Mutations in a nanobody designed against a pentatricopeptide repeat protein

The target was a pentatricopeptide repeat-containing protein from the PACMAD clade, possibly a single domain of it.

Target sequence: MDLFAAITAHGLVPNVVTYRLMMENLIQEGLLDEFDNLFLSMEKSGCTPNSYMLNGIVRSLLGGGEIMRAGAYLSKIDEMNFSLEASTTSLLISLFSREEYKNHAKSLPEKYHFFYEVN

Starting nanobody, numbered sequentially: QVQLQESGGGLVQAGGSLRLSCAASGSTSGIRVMGWYRQAPGKLRELVAAINIKGSTLYADSVKGRFTISRDNAKNTVYLQMNSLKAEDTAVYYCNAIQIVGRRDQDYWGQGTQVTVSS

All structures and binding effects described here were computed, and none was measured.

Variant 1. L58V shortened a CDR2 leucine that lay against target K111, F114 and F115, and D105E lengthened a CDR3 aspartate beside target S94. Predicted affinity was much lower. No reliable pose emerged, possibly because valine could not reach across the aromatic patch.

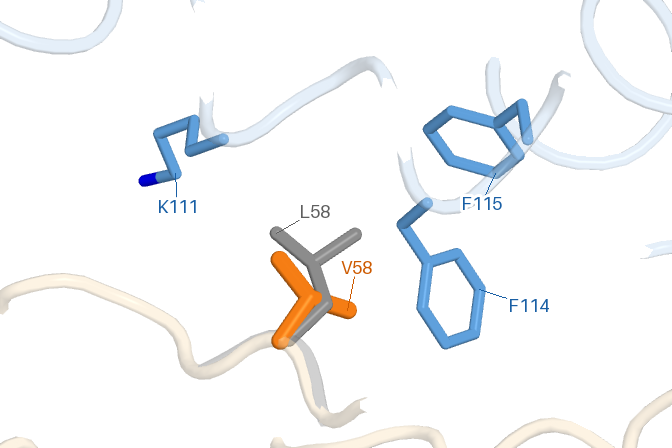
L58V overlaid on the earlier pose near target K111, F114 and F115, with the old side chain gray, the new one orange and target residues blue. Here and below, any dashes link polar atoms that lie close in one sampled model; some don't hold up in repeat predictions, and the text doesn't count them.

Variant 2. N52Y replaced a CDR2 residue that contacted target F114 and V118 and hydrogen-bonded to E117 and the F114 backbone. I100W enlarged a CDR3 residue grazing target I93, S97 and N119. The pair was predicted to strongly destabilize the complex. The nanobody shifted, with Y52 reaching target I93 and S97, and W100 reaching target S94 and R98. The rings probably did not fit the original arrangement.

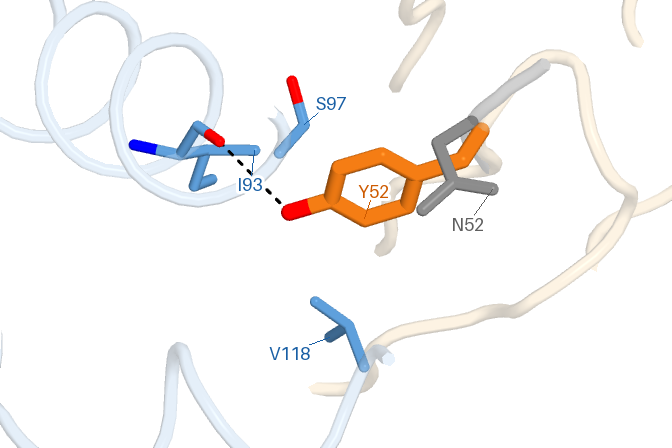
N52Y near target I93, S97 and V118, with the old binder overlaid on the new pose.

Variant 3. I100R altered the same peripheral isoleucine, while D107E extended a CDR3 residue hydrogen-bonded to target S90. Predicted affinity was higher, and this variant became the current lead. R100 hydrogen-bonded to target S97, E107 kept the S90 bond, and binder R32 settled against target V118. Long polar side chains may suit these serines, although neither mutation was tested alone.

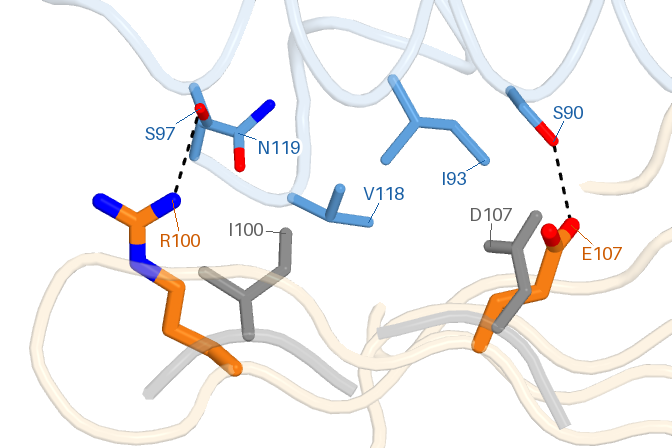
I100R and D107E with target S90, I93, S97, V118 and N119.

Variant 4. R100N and E107Y replaced the residues bonded to target S97 and S90. The combination was predicted to be deleterious. N100 found no stable partner and Y107 only brushed target S90 and I93, so the loss of both hydrogen bonds was a likely cause.

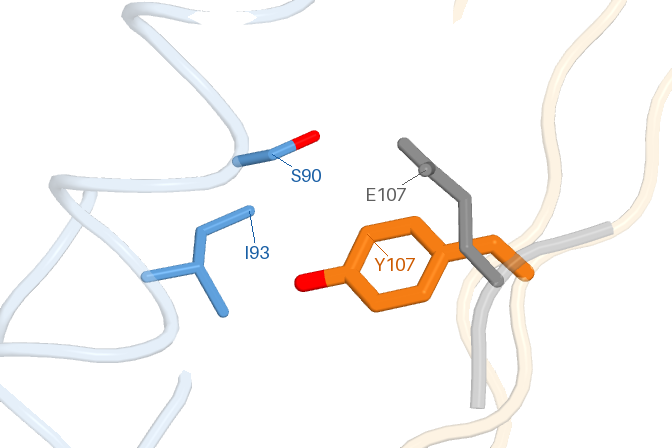
E107Y beside target S90 and I93.

Variant 5. I53V trimmed a CDR2 residue with no persistent target contact, and R100Y replaced the partner of target S97. Together they were predicted to be highly damaging. The nanobody adopted a different pose, with Y100 against target R98 and V53 still unengaged. As in variant 2, a ring at position 100 accompanied displacement.

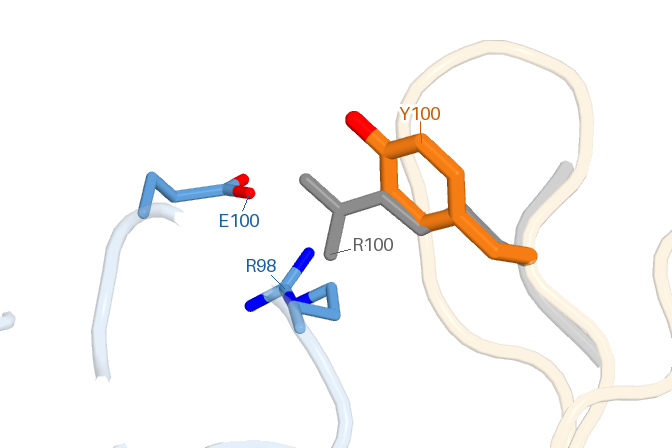
R100Y near target R98 and E100, with the old binder overlaid on the new pose.

Variant 6. I51M changed a CDR2 residue at the fringe of target F114, and N52I replaced the asparagine contacting target F114, E117 and V118. Predicted affinity fell sharply. Neither new residue held a contact, and binder V33 lost target F114. Isoleucine may have been too bulky or too nonpolar for this spot.

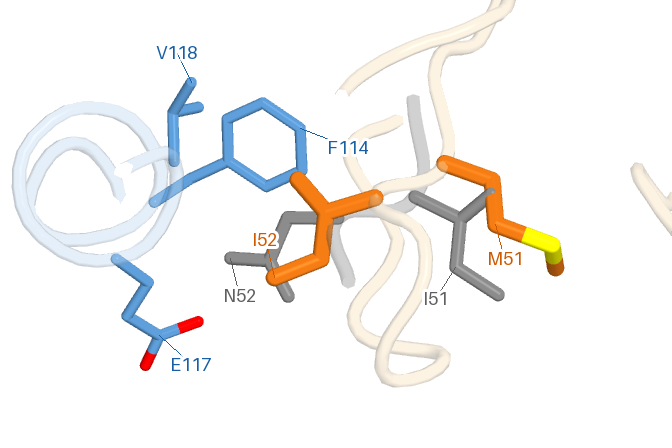
N52I and I51M near target F114, E117 and V118.

Variant 7. R32K changed the CDR1 residue resting on target V118, and N52T shortened the asparagine bonded to target F114 and E117. These mutations were predicted to stabilize the complex and joined I100R and D107E in the current lead. K32 retained target V118 and added a hydrogen bond to N119. T52 stayed against target F114 and V118 without either former bond, suggesting that a compact fit mattered more than those bonds. The individual contributions were not separated.

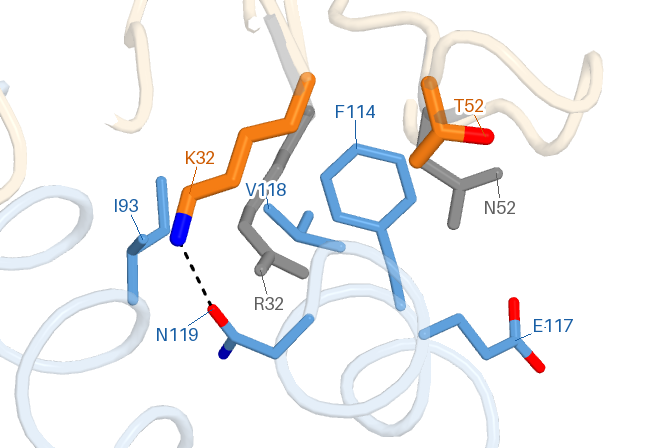
N52T and R32K with target I93, F114, E117, V118 and N119.

Variant 8. V33M lengthened a CDR1 residue contacting target F114 and V118, and E107R reversed the charge facing target S90. The variant was predicted to be strongly deleterious. Its pose was uncertain, so crowding by methionine and a poorly placed arginine both remained possible explanations.

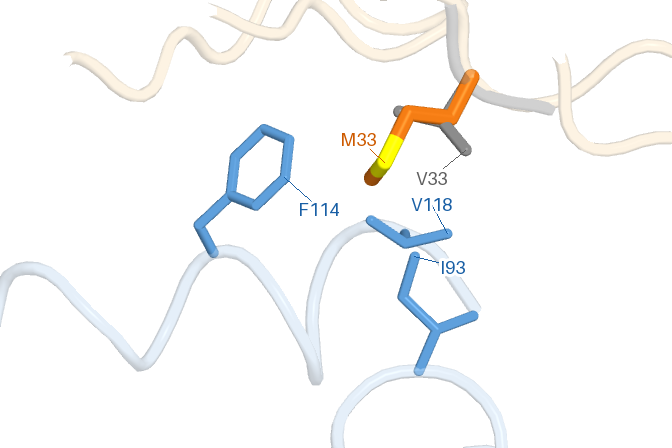
V33M overlaid on the earlier pose near target I93, F114 and V118.

Variant 9. K54D reversed a CDR2 charge with no steady target partner, and S56K replaced a CDR2 serine hydrogen-bonded to target E117. Much lower affinity was predicted. No dependable pose was found. Lysine could in principle pair with glutamate, but may have been too long to replace the serine.

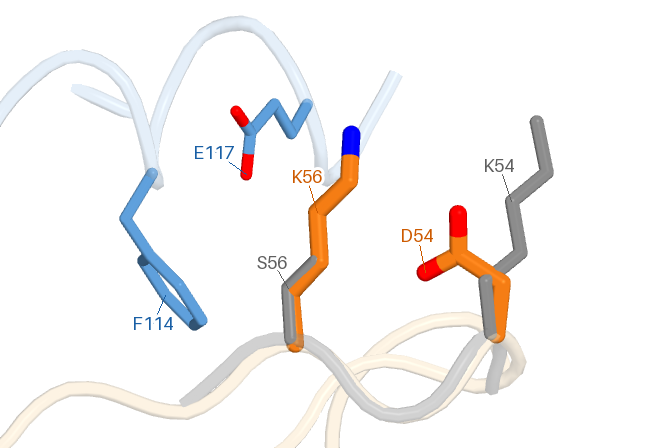
S56K and K54D overlaid on the earlier pose near target F114 and E117.

Variant 10. K32R restored arginine where lysine contacted target V118 and N119, while S56N enlarged the partner of target E117. This was predicted to destabilize the complex markedly. R32 merely grazed target S97, and N56 made only slight contact with target F114 and E117. Losing the bonds to N119 and E117 probably contributed.

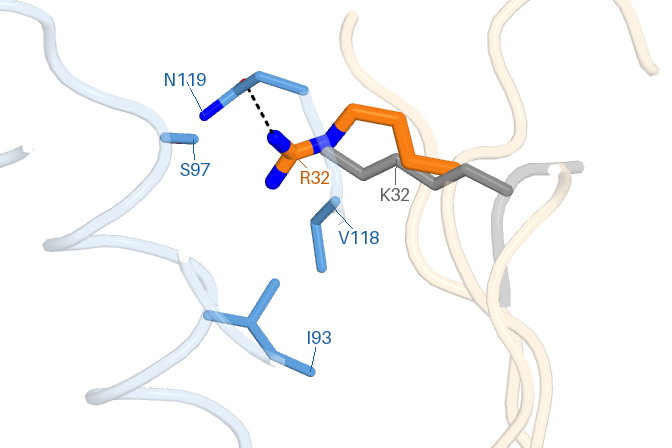
K32R with target I93, S97, V118 and N119.

Variant 11. T57V altered a CDR2 residue that skimmed target F114, and L58K replaced the leucine against target K111, F114 and F115. The pair was predicted to be severely damaging. The nanobody could not be placed reliably, perhaps because K58 brought charge to a hydrophobic patch next to another lysine.

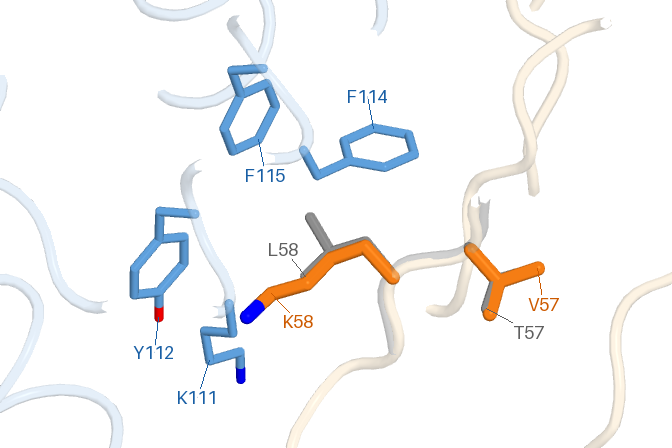
L58K and T57V overlaid on the earlier pose near target K111, F114 and F115.

Variant 12. S56K again replaced the partner of target E117, now with D105T at a residue that only brushed target I93. Predicted affinity was far lower. K56 lay against target F114 and E117 without a hydrogen bond or salt bridge, T105 made only glancing contacts, and binder K32 lost target N119. Opposite charge apparently did not compensate for the serine's bond.

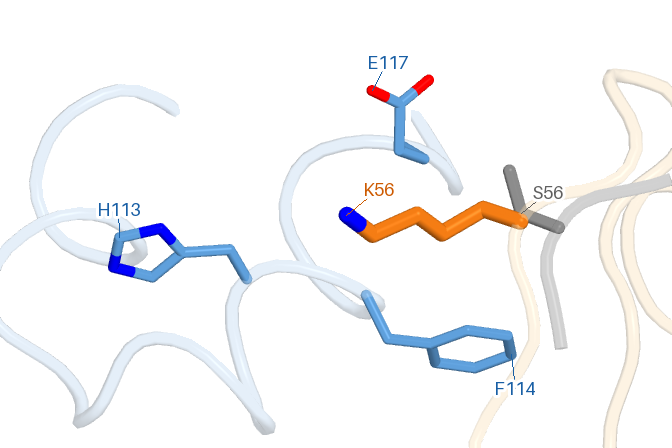
S56K beside target H113, F114 and E117.

Variant 13. I51H changed the residue bordering target F114, and S56E made the partner of target E117 acidic. The mutations were predicted to be highly deleterious. No trustworthy pose resulted. Repulsion between the glutamates was plausible, though H51 could also have disturbed CDR2.

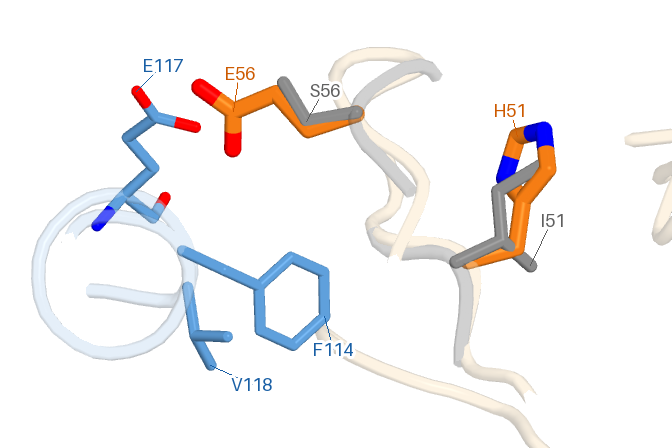
S56E and I51H overlaid on the earlier pose near target F114, E117 and V118.

Variant 14. Y59F removed the hydroxyl from a CDR2 residue with a backbone hydrogen bond to target K111, and E107I replaced the partner of target S90. They were predicted to destabilize the complex substantially. In a different pose, F59 had no lasting contact and I107 lay against target S87 and L91. Isoleucine's inability to bond to S90 may have released this end of CDR3.

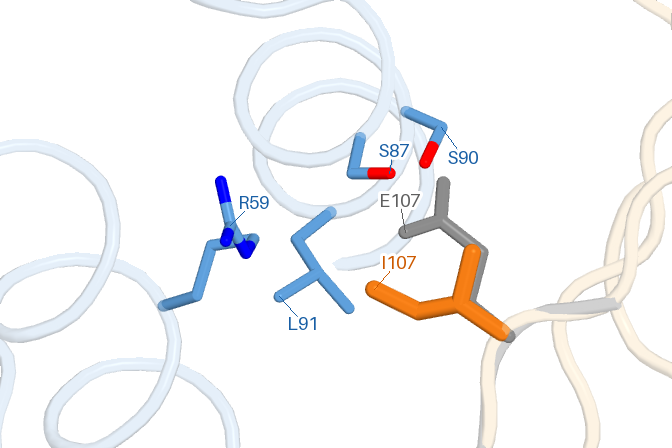
E107I near target S87, S90 and L91, with the old binder overlaid on the new pose.

Variant 15. T52Y enlarged the threonine against target F114 and V118, and E107R replaced the glutamate bonded to target S90. Predicted affinity dropped steeply. There was no reliable pose to interpret, but each new residue had already appeared in another strongly disfavored pair.

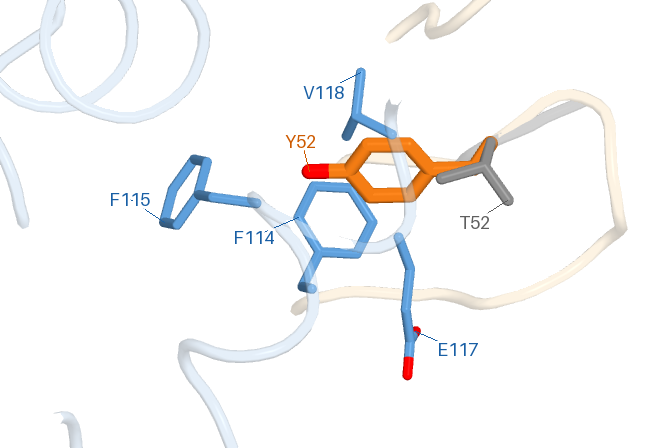
T52Y overlaid on the earlier pose near target F114, E117 and V118.

Variant 16. S56G removed the side chain bonded to target E117, and R100K changed a residue by then only grazing target S97. The result was predicted to be very damaging. G56 scarcely met target F114 and E117, and K100 had no stable contact. With serine lost and no bulk added, the missing hydroxyl or a more flexible loop was a likely factor.

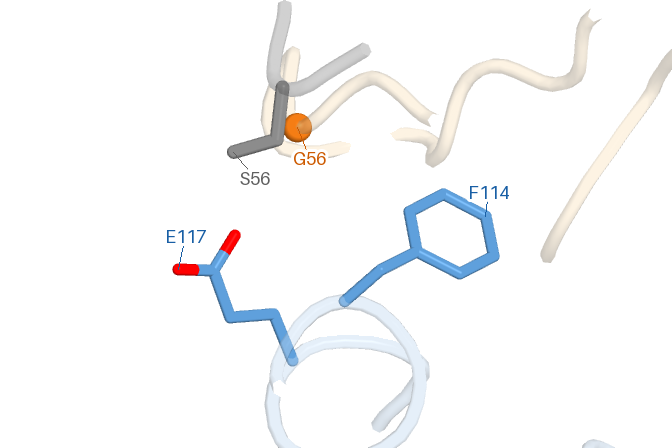
S56G beside target F114 and E117.

Variant 17. T52W enlarged the residue against target F114 and V118, and R100T shortened the arginine near target S97. The variant was predicted to have much lower affinity. The pose shifted, with W52 contacting target I93, S97 and V118, and T100 brushing target R98. Binder K32 lost both its contacts and binder V33 lost target F114, suggesting that the ring displaced its neighbors.

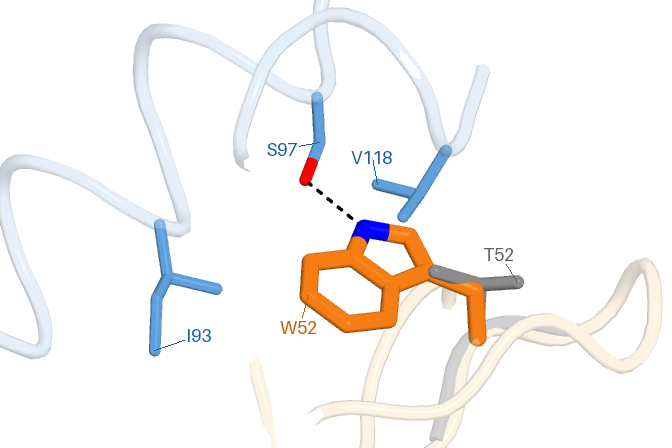
T52W near target I93, S97 and V118, with the old binder overlaid on the new pose.

Variant 18. A50I enlarged a CDR2 alanine against target F114, and I51E introduced a charge where isoleucine skimmed the same ring. The pair was predicted to be deleterious. I50 kept the contact and E51 made none, while binder V33 lost target F114 and binder Y37 lost its bond to target T89. The larger side chain may have crowded this area.

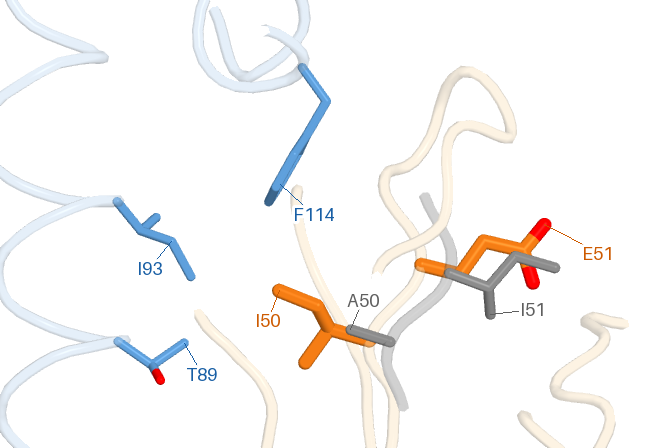
A50I and I51E near target T89, I93 and F114.

Variant 19. S56H replaced the partner of target E117, and L58N made the residue against target K111, F114 and F115 polar. These mutations were predicted to destabilize the complex greatly. The pose was unresolved, consistent with losing both a short hydrogen bond donor and a hydrophobic contact.

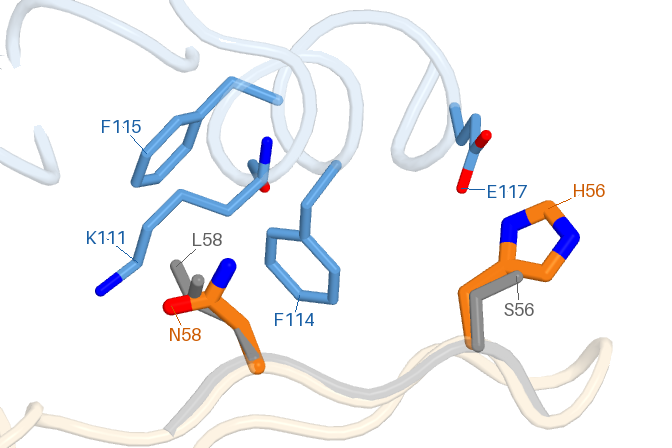
L58N and S56H overlaid on the earlier pose near target K111, F114, F115 and E117.

The best design was variant 7, carrying R32K, N52T, I100R and D107E. Its interface was modeled with confidence, and its predicted affinity was much higher than that of the starting nanobody.

Final sequence: QVQLQESGGGLVQAGGSLRLSCAASGSTSGIKVMGWYRQAPGKLRELVAAITIKGSTLYADSVKGRFTISRDNAKNTVYLQMNSLKAEDTAVYYCNAIQRVGRRDQEYWGQGTQVTVSS

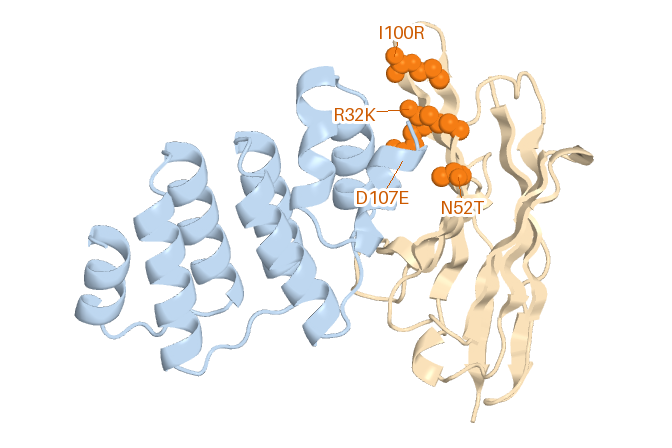
The final complex, with the target pale blue, the binder pale orange and side chains differing from the start as orange spheres.

The predictions favored a close fit around target F114, F115 and V118, supplied by compact binder residues V33, A50 and T52 and the hydrophobic L58. Around this patch they favored hydrogen bonds from binder K32 to target N119, binder S56 to target E117, and binder E107 to target S90. Arginine was preferred at binder position 100, although its final contact was slight. The framework contributed contacts never tested by mutation: binder Y37 bonded to target T89, binder R45 and L47 paired with the backbone of target A86 and L84, and binder D61 formed a salt bridge with target K111. Because every mutation came in a pair, these preferences remained inferences. The predictions argued against rings at binder positions 52 and 100, extra bulk at 33 and 50, shorter or polar residues at 58, replacing S56, and basic or hydrophobic residues at 107.